Client: My target is a DUF4440 domain-containing protein from Mycobacteriales: MSPRMVLLVRLHQSEQHEREVAMPDHPGLIADVNHALGEAFARGDAAGVAAAYVHDAHLLPPDSPAVRGREAITRFWQAVIDSGAIGLALETTAIDVVGEIAREIGRGDLTVRKADGSTSTSRLKYVVFWTLTPDGWRYETDIWNADGEGQA

My starting design is a 65-residue minibinder: DDDDEYAIFAAIIFLGLLAMKNGKMTKEEAMEWMEEKFEELKKKNGGKDVSMEDFEKYMKRVLGR

Computed backbone of the complex, before any changes:
């Protein structure tokens, strides 16, 4: 059996095993990544937040320069946390999965602690393009802005 | 990389604009807050490529209309 045939057999067996154990719930797996991101954020763990992104991801904050790559994305979220942000809750409102790419539309609630010790929460709307990696779903492109005066 | 140098810039602009849009800060308060935070975080970060002058110019353009 050639090395190529051994590899093809291993790949096929892996796919069969996944299907037999559990049907992939890609939207649920994506939601799990978003939940883990929110938990890392609540801990003040900017590296944990950035772990949701691929190494060469694009972060596109509103009215600001693009932030590229996981290292710079870590510094972005660290600066957000260092400036008083204490929570980020994400809610998917639409998701389309096509092969190993997904497009997610959602809402985020960012909670910030003010200098006087009180907190405030602001609503964001976002689009994330995901890519499926060997380690699971990861952010590839992330763009958002304030969910302004308009109501959903 | 060069994108690292803009990460703090982007974070501060994002937070300042969000505070304005939610009525938590006036424009003047947001500008003062962003300038103070940029200086504080850039100093902590050791960066030098985006000056306070460049930040203020961009901030005023974004906020001024």
């Amino acid at each position: 059996m050639s090395p190529r045939m051994v590899l093809l057999v291993r790949l096929h067996q892996s796919e069969q095993h996944e299907r037999e154990v559990a049907m992939p719930d890609h939207p649920g797996l994506i939601a799990d990544v978003n939940h883990a991101l929110g938990e890392a954020f609540a801990r003040g763990d900017a590296a944990g937040v950035a772990a949701a992104y691929v190494h060469d991801a694009h972060l596109l904050p509103p009215d600001s320069p693009a932030v590229r790559g996981r290292e710079a994305i870590t510094r972005f979220w660290q600066a957000v946390i260092d400036s008083g942000a204490i929570g980020l809750a994400l809610e998917t409102t639409a998701i389309d999965v096509v092969g190993e790419i997904a497009r997610e539309i959602g809402r985020g609630d960012l909670t910030v602690r003010k200098a006087d010790g009180s907190t405030s929460t602001s609503r964001l709307k976002y689009v994330v393009f995901w890519t499926l990696t060997p380690d699971g779903w990861r952010y590839e492109t992330d763009i958002w802005n304030a969910d302004g005066e308009g109501q959903a | 990389d060069d994108d690292d140098e803009y990460a703090i810039f982007a974070a501060i602009i994002f937070l300042g604009l969000l505070a304005m849009k939610n009525g938590k800060m006036t424009k003047e308060e947001a500008m003062e807050w962003m300038e103070e935070k940029f200086e504080e975080l850039k100093k902590k970060n050791g960066g030098k490529d985006v000056s306070m002058e460049d930040f203020e110019k961009y901030m005023k353009r974004v906020l001024g209309r």

Where do they meet?

Consultant: The binder's first helix lies across a largely hydrophobic target surface, formed by helical Phe76, Ala79 and Val80 and strand residues Leu110, Leu124 and Trp144. The target's Asp63, Arg75, Asp82 and Ser122 provide a polar rim. Every structure and outcome here is predicted, with no binding measurements behind it.

Client: Is the L41I candidate a poorer binder than the starting design?

Consultant: No, it is predicted to bind better, and becomes the current lead. In the binder's second helix, Leu41 rests against target Ala79, while Ile41 also reaches Asp82. Binder Lys37 and Tyr58 gain contacts, though the first helix loses some. Isoleucine branches closer to the backbone, which may fit the target helix better.

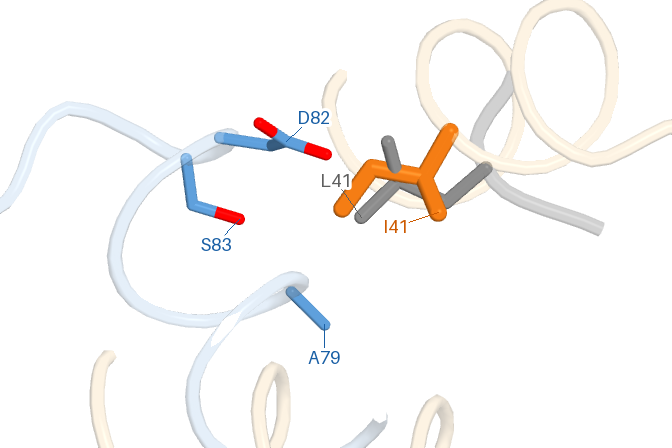
L41I near target Ala79, Asp82 and Ser83, with the old side chain gray, the new one orange and target residues blue. These views use one predicted model apiece and draw its polar contacts as dashes; the text follows the consensus of the predictions, so the two can differ.

Client: Would ordering D4F with Y58V give me a better binder?

Consultant: No, a far worse one is predicted, with no reliable placement on the target. In the current lead, binder Asp4 forms a salt bridge with target Arg75, and third-helix Tyr58 hydrogen-bonds to target Ser64. Neither new side chain can do the same, so either loss could matter.

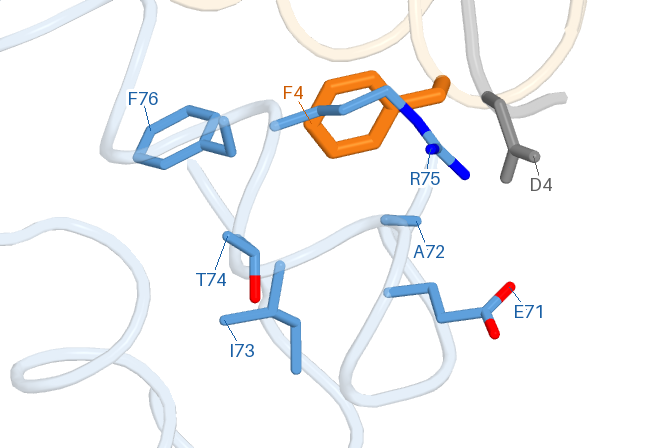
D4F overlaid on the earlier pose, near target Ala72 and Arg75.

Client: Would an N22Q candidate lose grip on the target?

Consultant: Yes, its modelled grip loosens greatly. Asn22, ending the binder's first helix, hydrogen-bonds to the backbone of target Arg123. Glutamine's extra carbon may misplace the amide in this design, but its docking is too uncertain to tell.

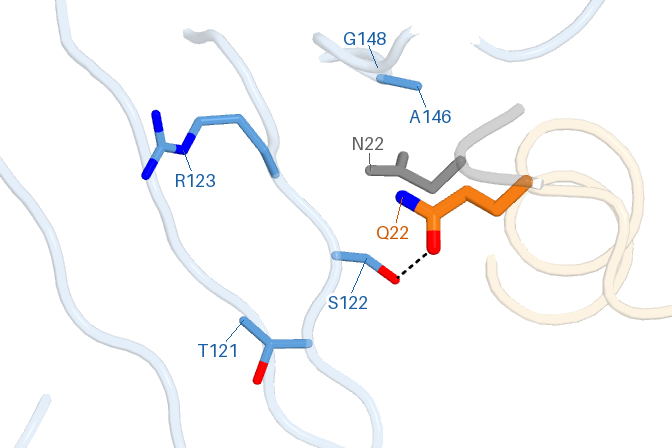
N22Q beside target Ser122 and Arg123.

Client: Is K24L with K37Q likely to harm binding?

Consultant: Yes, the predicted harm is large. Binder loop position 24 only grazes the target before and after, and position 37 keeps touching target Ser83. The binder shifts, and its Tyr58 loses packing against target Ser64, but these changes hardly explain so large a drop.

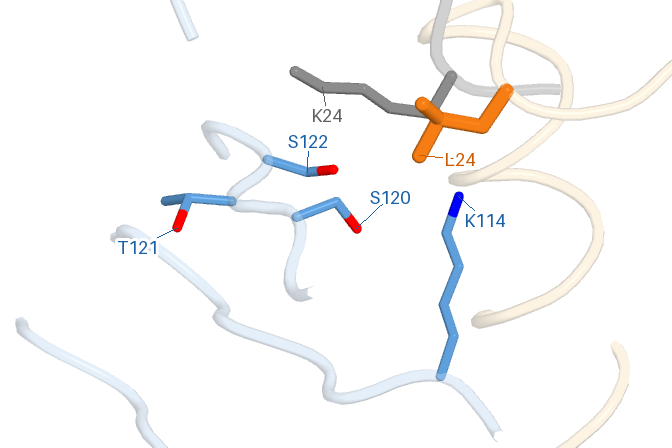
K24L near target Ser120, Thr121 and Ser122.

Client: Does A7G with L18E give the target a stronger partner?

Consultant: No, a much weaker one is expected, without a dependable pose. Binder Ala7 touches target Val67 and Phe76, while binder Leu18 nestles against target Leu110 and Leu124. Glycine may destabilize the helix, and glutamate would bring charge into a greasy patch.

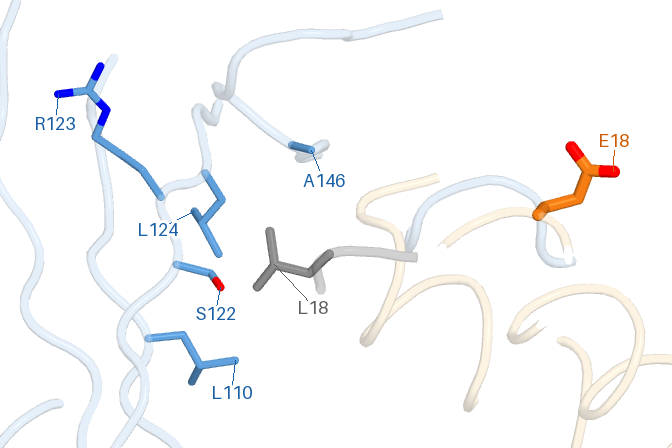
L18E overlaid on the earlier pose, near target Leu110, Leu124 and Ala146.

Client: True or false: D4Y with A11I would favor binding.

Consultant: False; the pair is predicted to disfavor it strongly, and no clear arrangement emerges. Tyrosine gives up the salt bridge to target Arg75. Binder Ala11 faces target Phe76 and Ala79, where isoleucine may be too bulky.

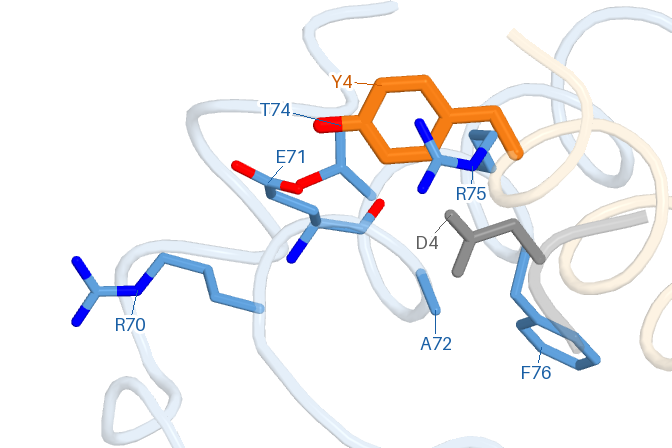
D4Y overlaid on the earlier pose, near target Glu71 and Arg75.

Client: Is the candidate with D4E and A10I a poorer binder than the current lead?

Consultant: Yes, far poorer in the prediction, with its placement unresolved. Glutamate keeps the charge that pairs with target Arg75 but reaches farther. Binder Ala10 lies against target Phe76, which isoleucine might crowd. Either edit could be responsible.

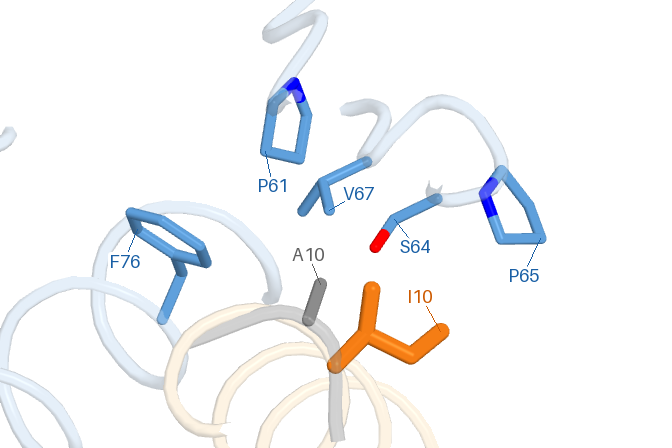
A10I overlaid on the earlier pose, near target Pro65, Val67 and Phe76.

Client: Would ordering A11G with V62A give me a better binder than I have now?

Consultant: Yes, a better one is predicted, and both edits join L41I in the current lead. Binder Gly11 only brushes target Phe76 and Ala79, where alanine sits snugly, and binder Ala62 keeps valine's contact with target Asp63.

Binder Leu15 now reaches target Leu110, and binder Lys24 hydrogen-bonds to the backbone of target Thr121, although binder Tyr58 loses its hydrogen bond. Smaller side chains may let the binder settle closer, but neither edit can be credited alone.

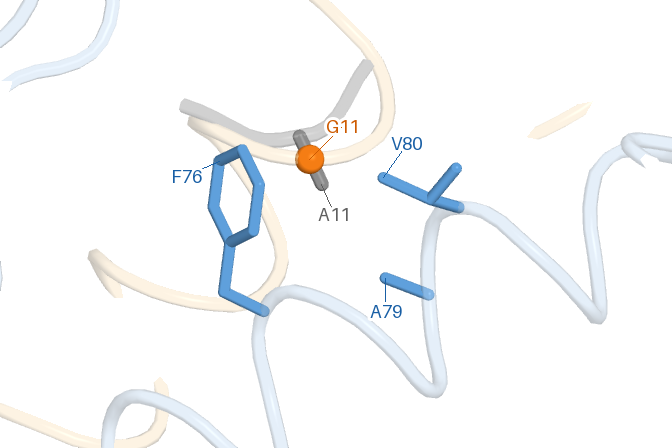
A11G facing target Phe76, Ala79 and Val80.

Client: Would a candidate with F14H and Y58L lose grip?

Consultant: Yes, its computed grip loosens sharply, leaving no convincing pose. Binder Phe14 sits among target Phe76, Leu110, Leu124 and Trp144, a hydrophobic pocket that probably suits the smaller, polar histidine poorly. Leucine also removes the binder ring lying against target Ser64 and Pro65.

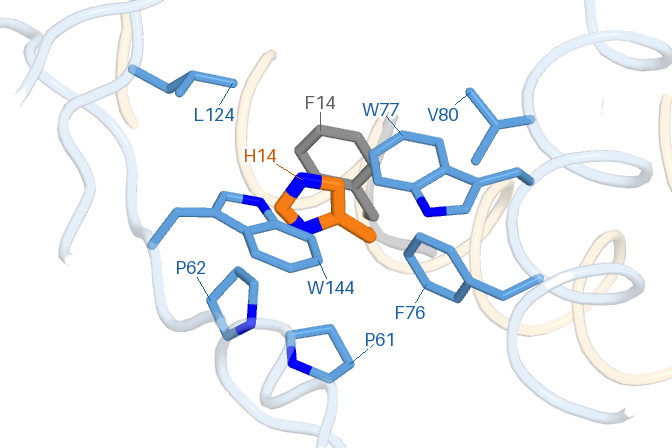
F14H overlaid on the earlier pose, among target Phe76, Leu124 and Trp144.

Client: Is A7S with A62S likely to be harmful?

Consultant: Yes, it is predicted to be very harmful. Where the alanines simply touch target Ala72 and Asp63, the serines hydrogen-bond to those residues' backbones. These bonds may not repay the cost of stripping water from the hydroxyls. Binder Tyr58 also loses contact with target Ser64.

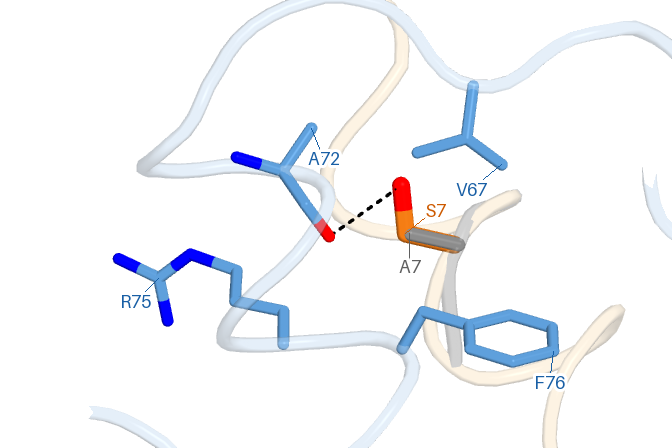
A7S near target Val67, Ala72 and Phe76.

Client: Does D4F alone give the target a stronger partner?

Consultant: No, a far weaker one is predicted, with no trustworthy docking. This isolates binder Asp4 and suggests that an aromatic ring cannot replace its charge pairing with target Arg75.

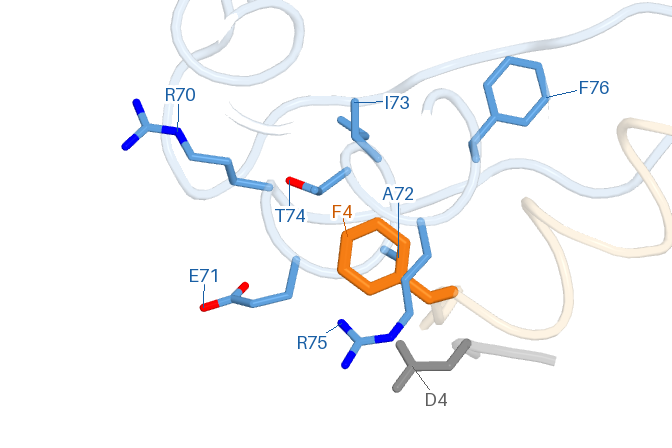
D4F overlaid on the earlier pose, beside target Glu71, Ala72 and Arg75.

Client: True or false: N22S would favor binding.

Consultant: False; it is expected to disfavor binding. Binder Asn22 touches target Ser122 and bonds to the backbone of Arg123. Serine, apparently too short, loses that bond and scarcely reaches Ser122.

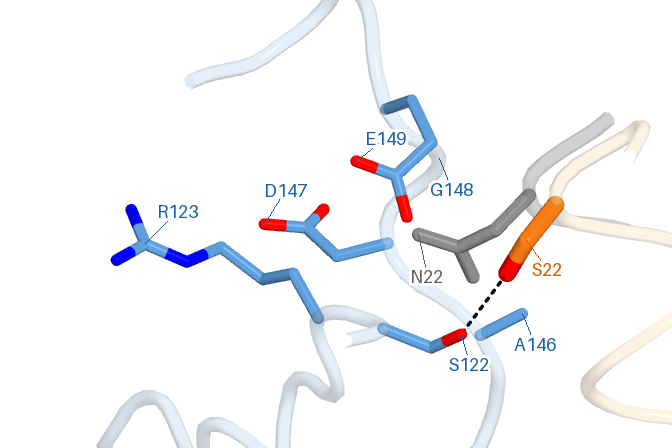
N22S near target Ser122, Arg123 and Ala146.

Client: Is the candidate with D4L and Y58E a poorer binder?

Consultant: Yes, much poorer as modelled, and its position is uncertain. Leucine cannot form the salt bridge to target Arg75, while glutamate replaces the ring against target Ser64 and Pro65 with a charge that nearby Asp63 might repel.

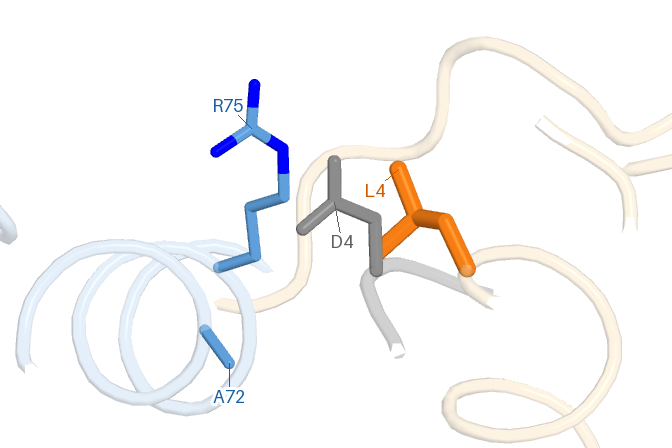
D4L overlaid on the earlier pose, near target Ala72 and Arg75.

Client: Would ordering N22Q with V50L give me a better binder?

Consultant: Yes, predicted binding improves, and the current lead takes on both edits. Binder Gln22 trades asparagine's backbone bond with target Arg123 for a hydrogen bond to Ser122. Binder Lys21 gains a salt bridge with target Asp63, and binder Lys24 a hydrogen bond to target Ser120.

Binder loop position 50 has no lasting target contact with either side chain. Since N22Q alone fares badly in an earlier lead, glutamine may depend on V50L, on the intervening A11G and V62A, or on both.

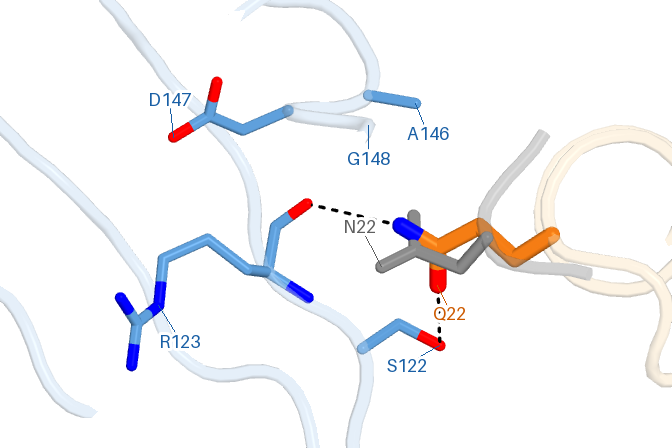
N22Q near target Ser122, Arg123 and Ala146.

Client: Would this lead lose grip with D4F?

Consultant: Yes, its predicted grip loosens greatly, with no settled pose. Binder Asp4 still pairs with target Arg75 in the current lead, and losing that bridge is again the likely cause.

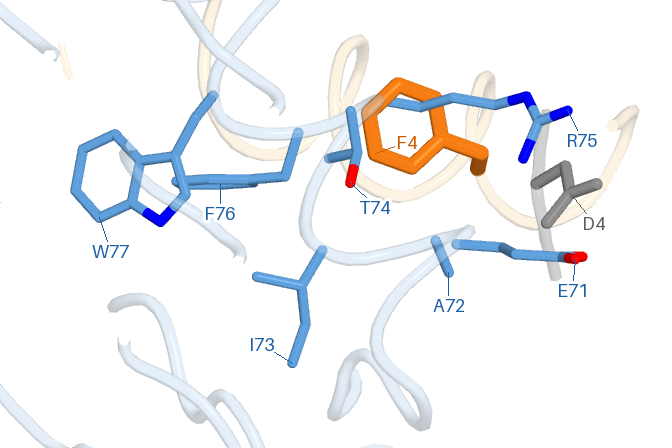
D4F overlaid on the earlier pose, near target Arg75 and Phe76.

Client: Is D3Q with L18M likely to harm binding?

Consultant: Yes, severe harm is predicted, and the docking becomes unreliable. Binder Asp3 only skims target Ala72, whereas binder Leu18 fits against target Ser122, Leu124 and Ala146. Flexible methionine may fill that space less well, though D3Q could also contribute.

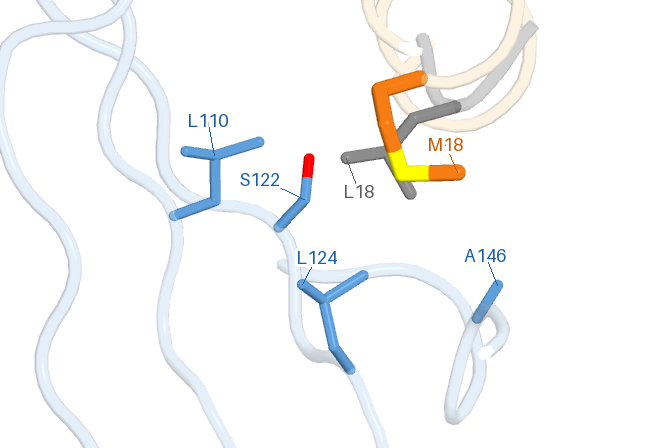
L18M overlaid on the earlier pose, near target Ser122, Leu124 and Ala146.

Client: Which design is best overall?

Consultant: The one carrying A11G, N22Q, L41I, V50L and V62A. Its interface is confidently modelled, and it is predicted to bind far better than the start: DDDDEYAIFAGIIFLGLLAMKQGKMTKEEAMEWMEEKFEEIKKKNGGKDLSMEDFEKYMKRALGR

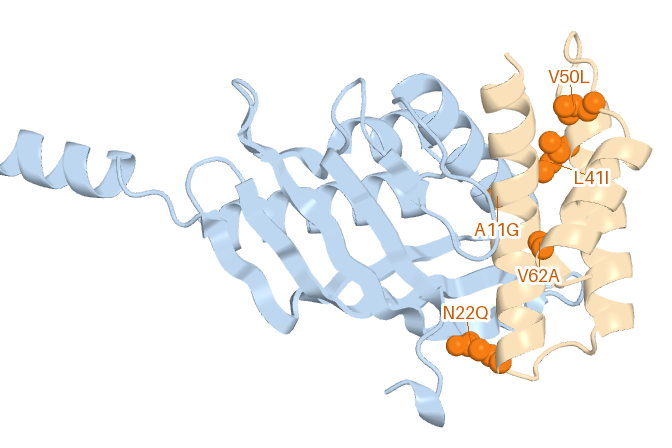
The final complex, with the target pale blue, the binder pale orange and side chains that differ from the start as orange spheres.

Client: What does this target want from a binder?

Consultant: The predictions favor a hydrophobic face on the binder's first helix, with Phe14 in the pocket between target Phe76 and Trp144, Leu18 against target Leu124, and small residues at binder positions 7, 10 and 11. The binder's Ile41, Tyr58 and Ala62 support it from the other helices.

At the rim, they favor complementary polar groups: binder Asp4 with target Arg75, binder Lys21 and Lys44 with target Asp63 and Asp82 respectively, and binder Gln22 and Lys24 bonding along the target strand from Ser120 to Ser122. Which amide suits position 22 appears to depend on the rest of the binder.

They argue against phenylalanine at binder position 4 and serine at 22. With less certainty, since these edits come in pairs, they also disfavor bulk at 10 or 11, polar side chains at 7, 14, 18 or 62, and giving up the ring at 58.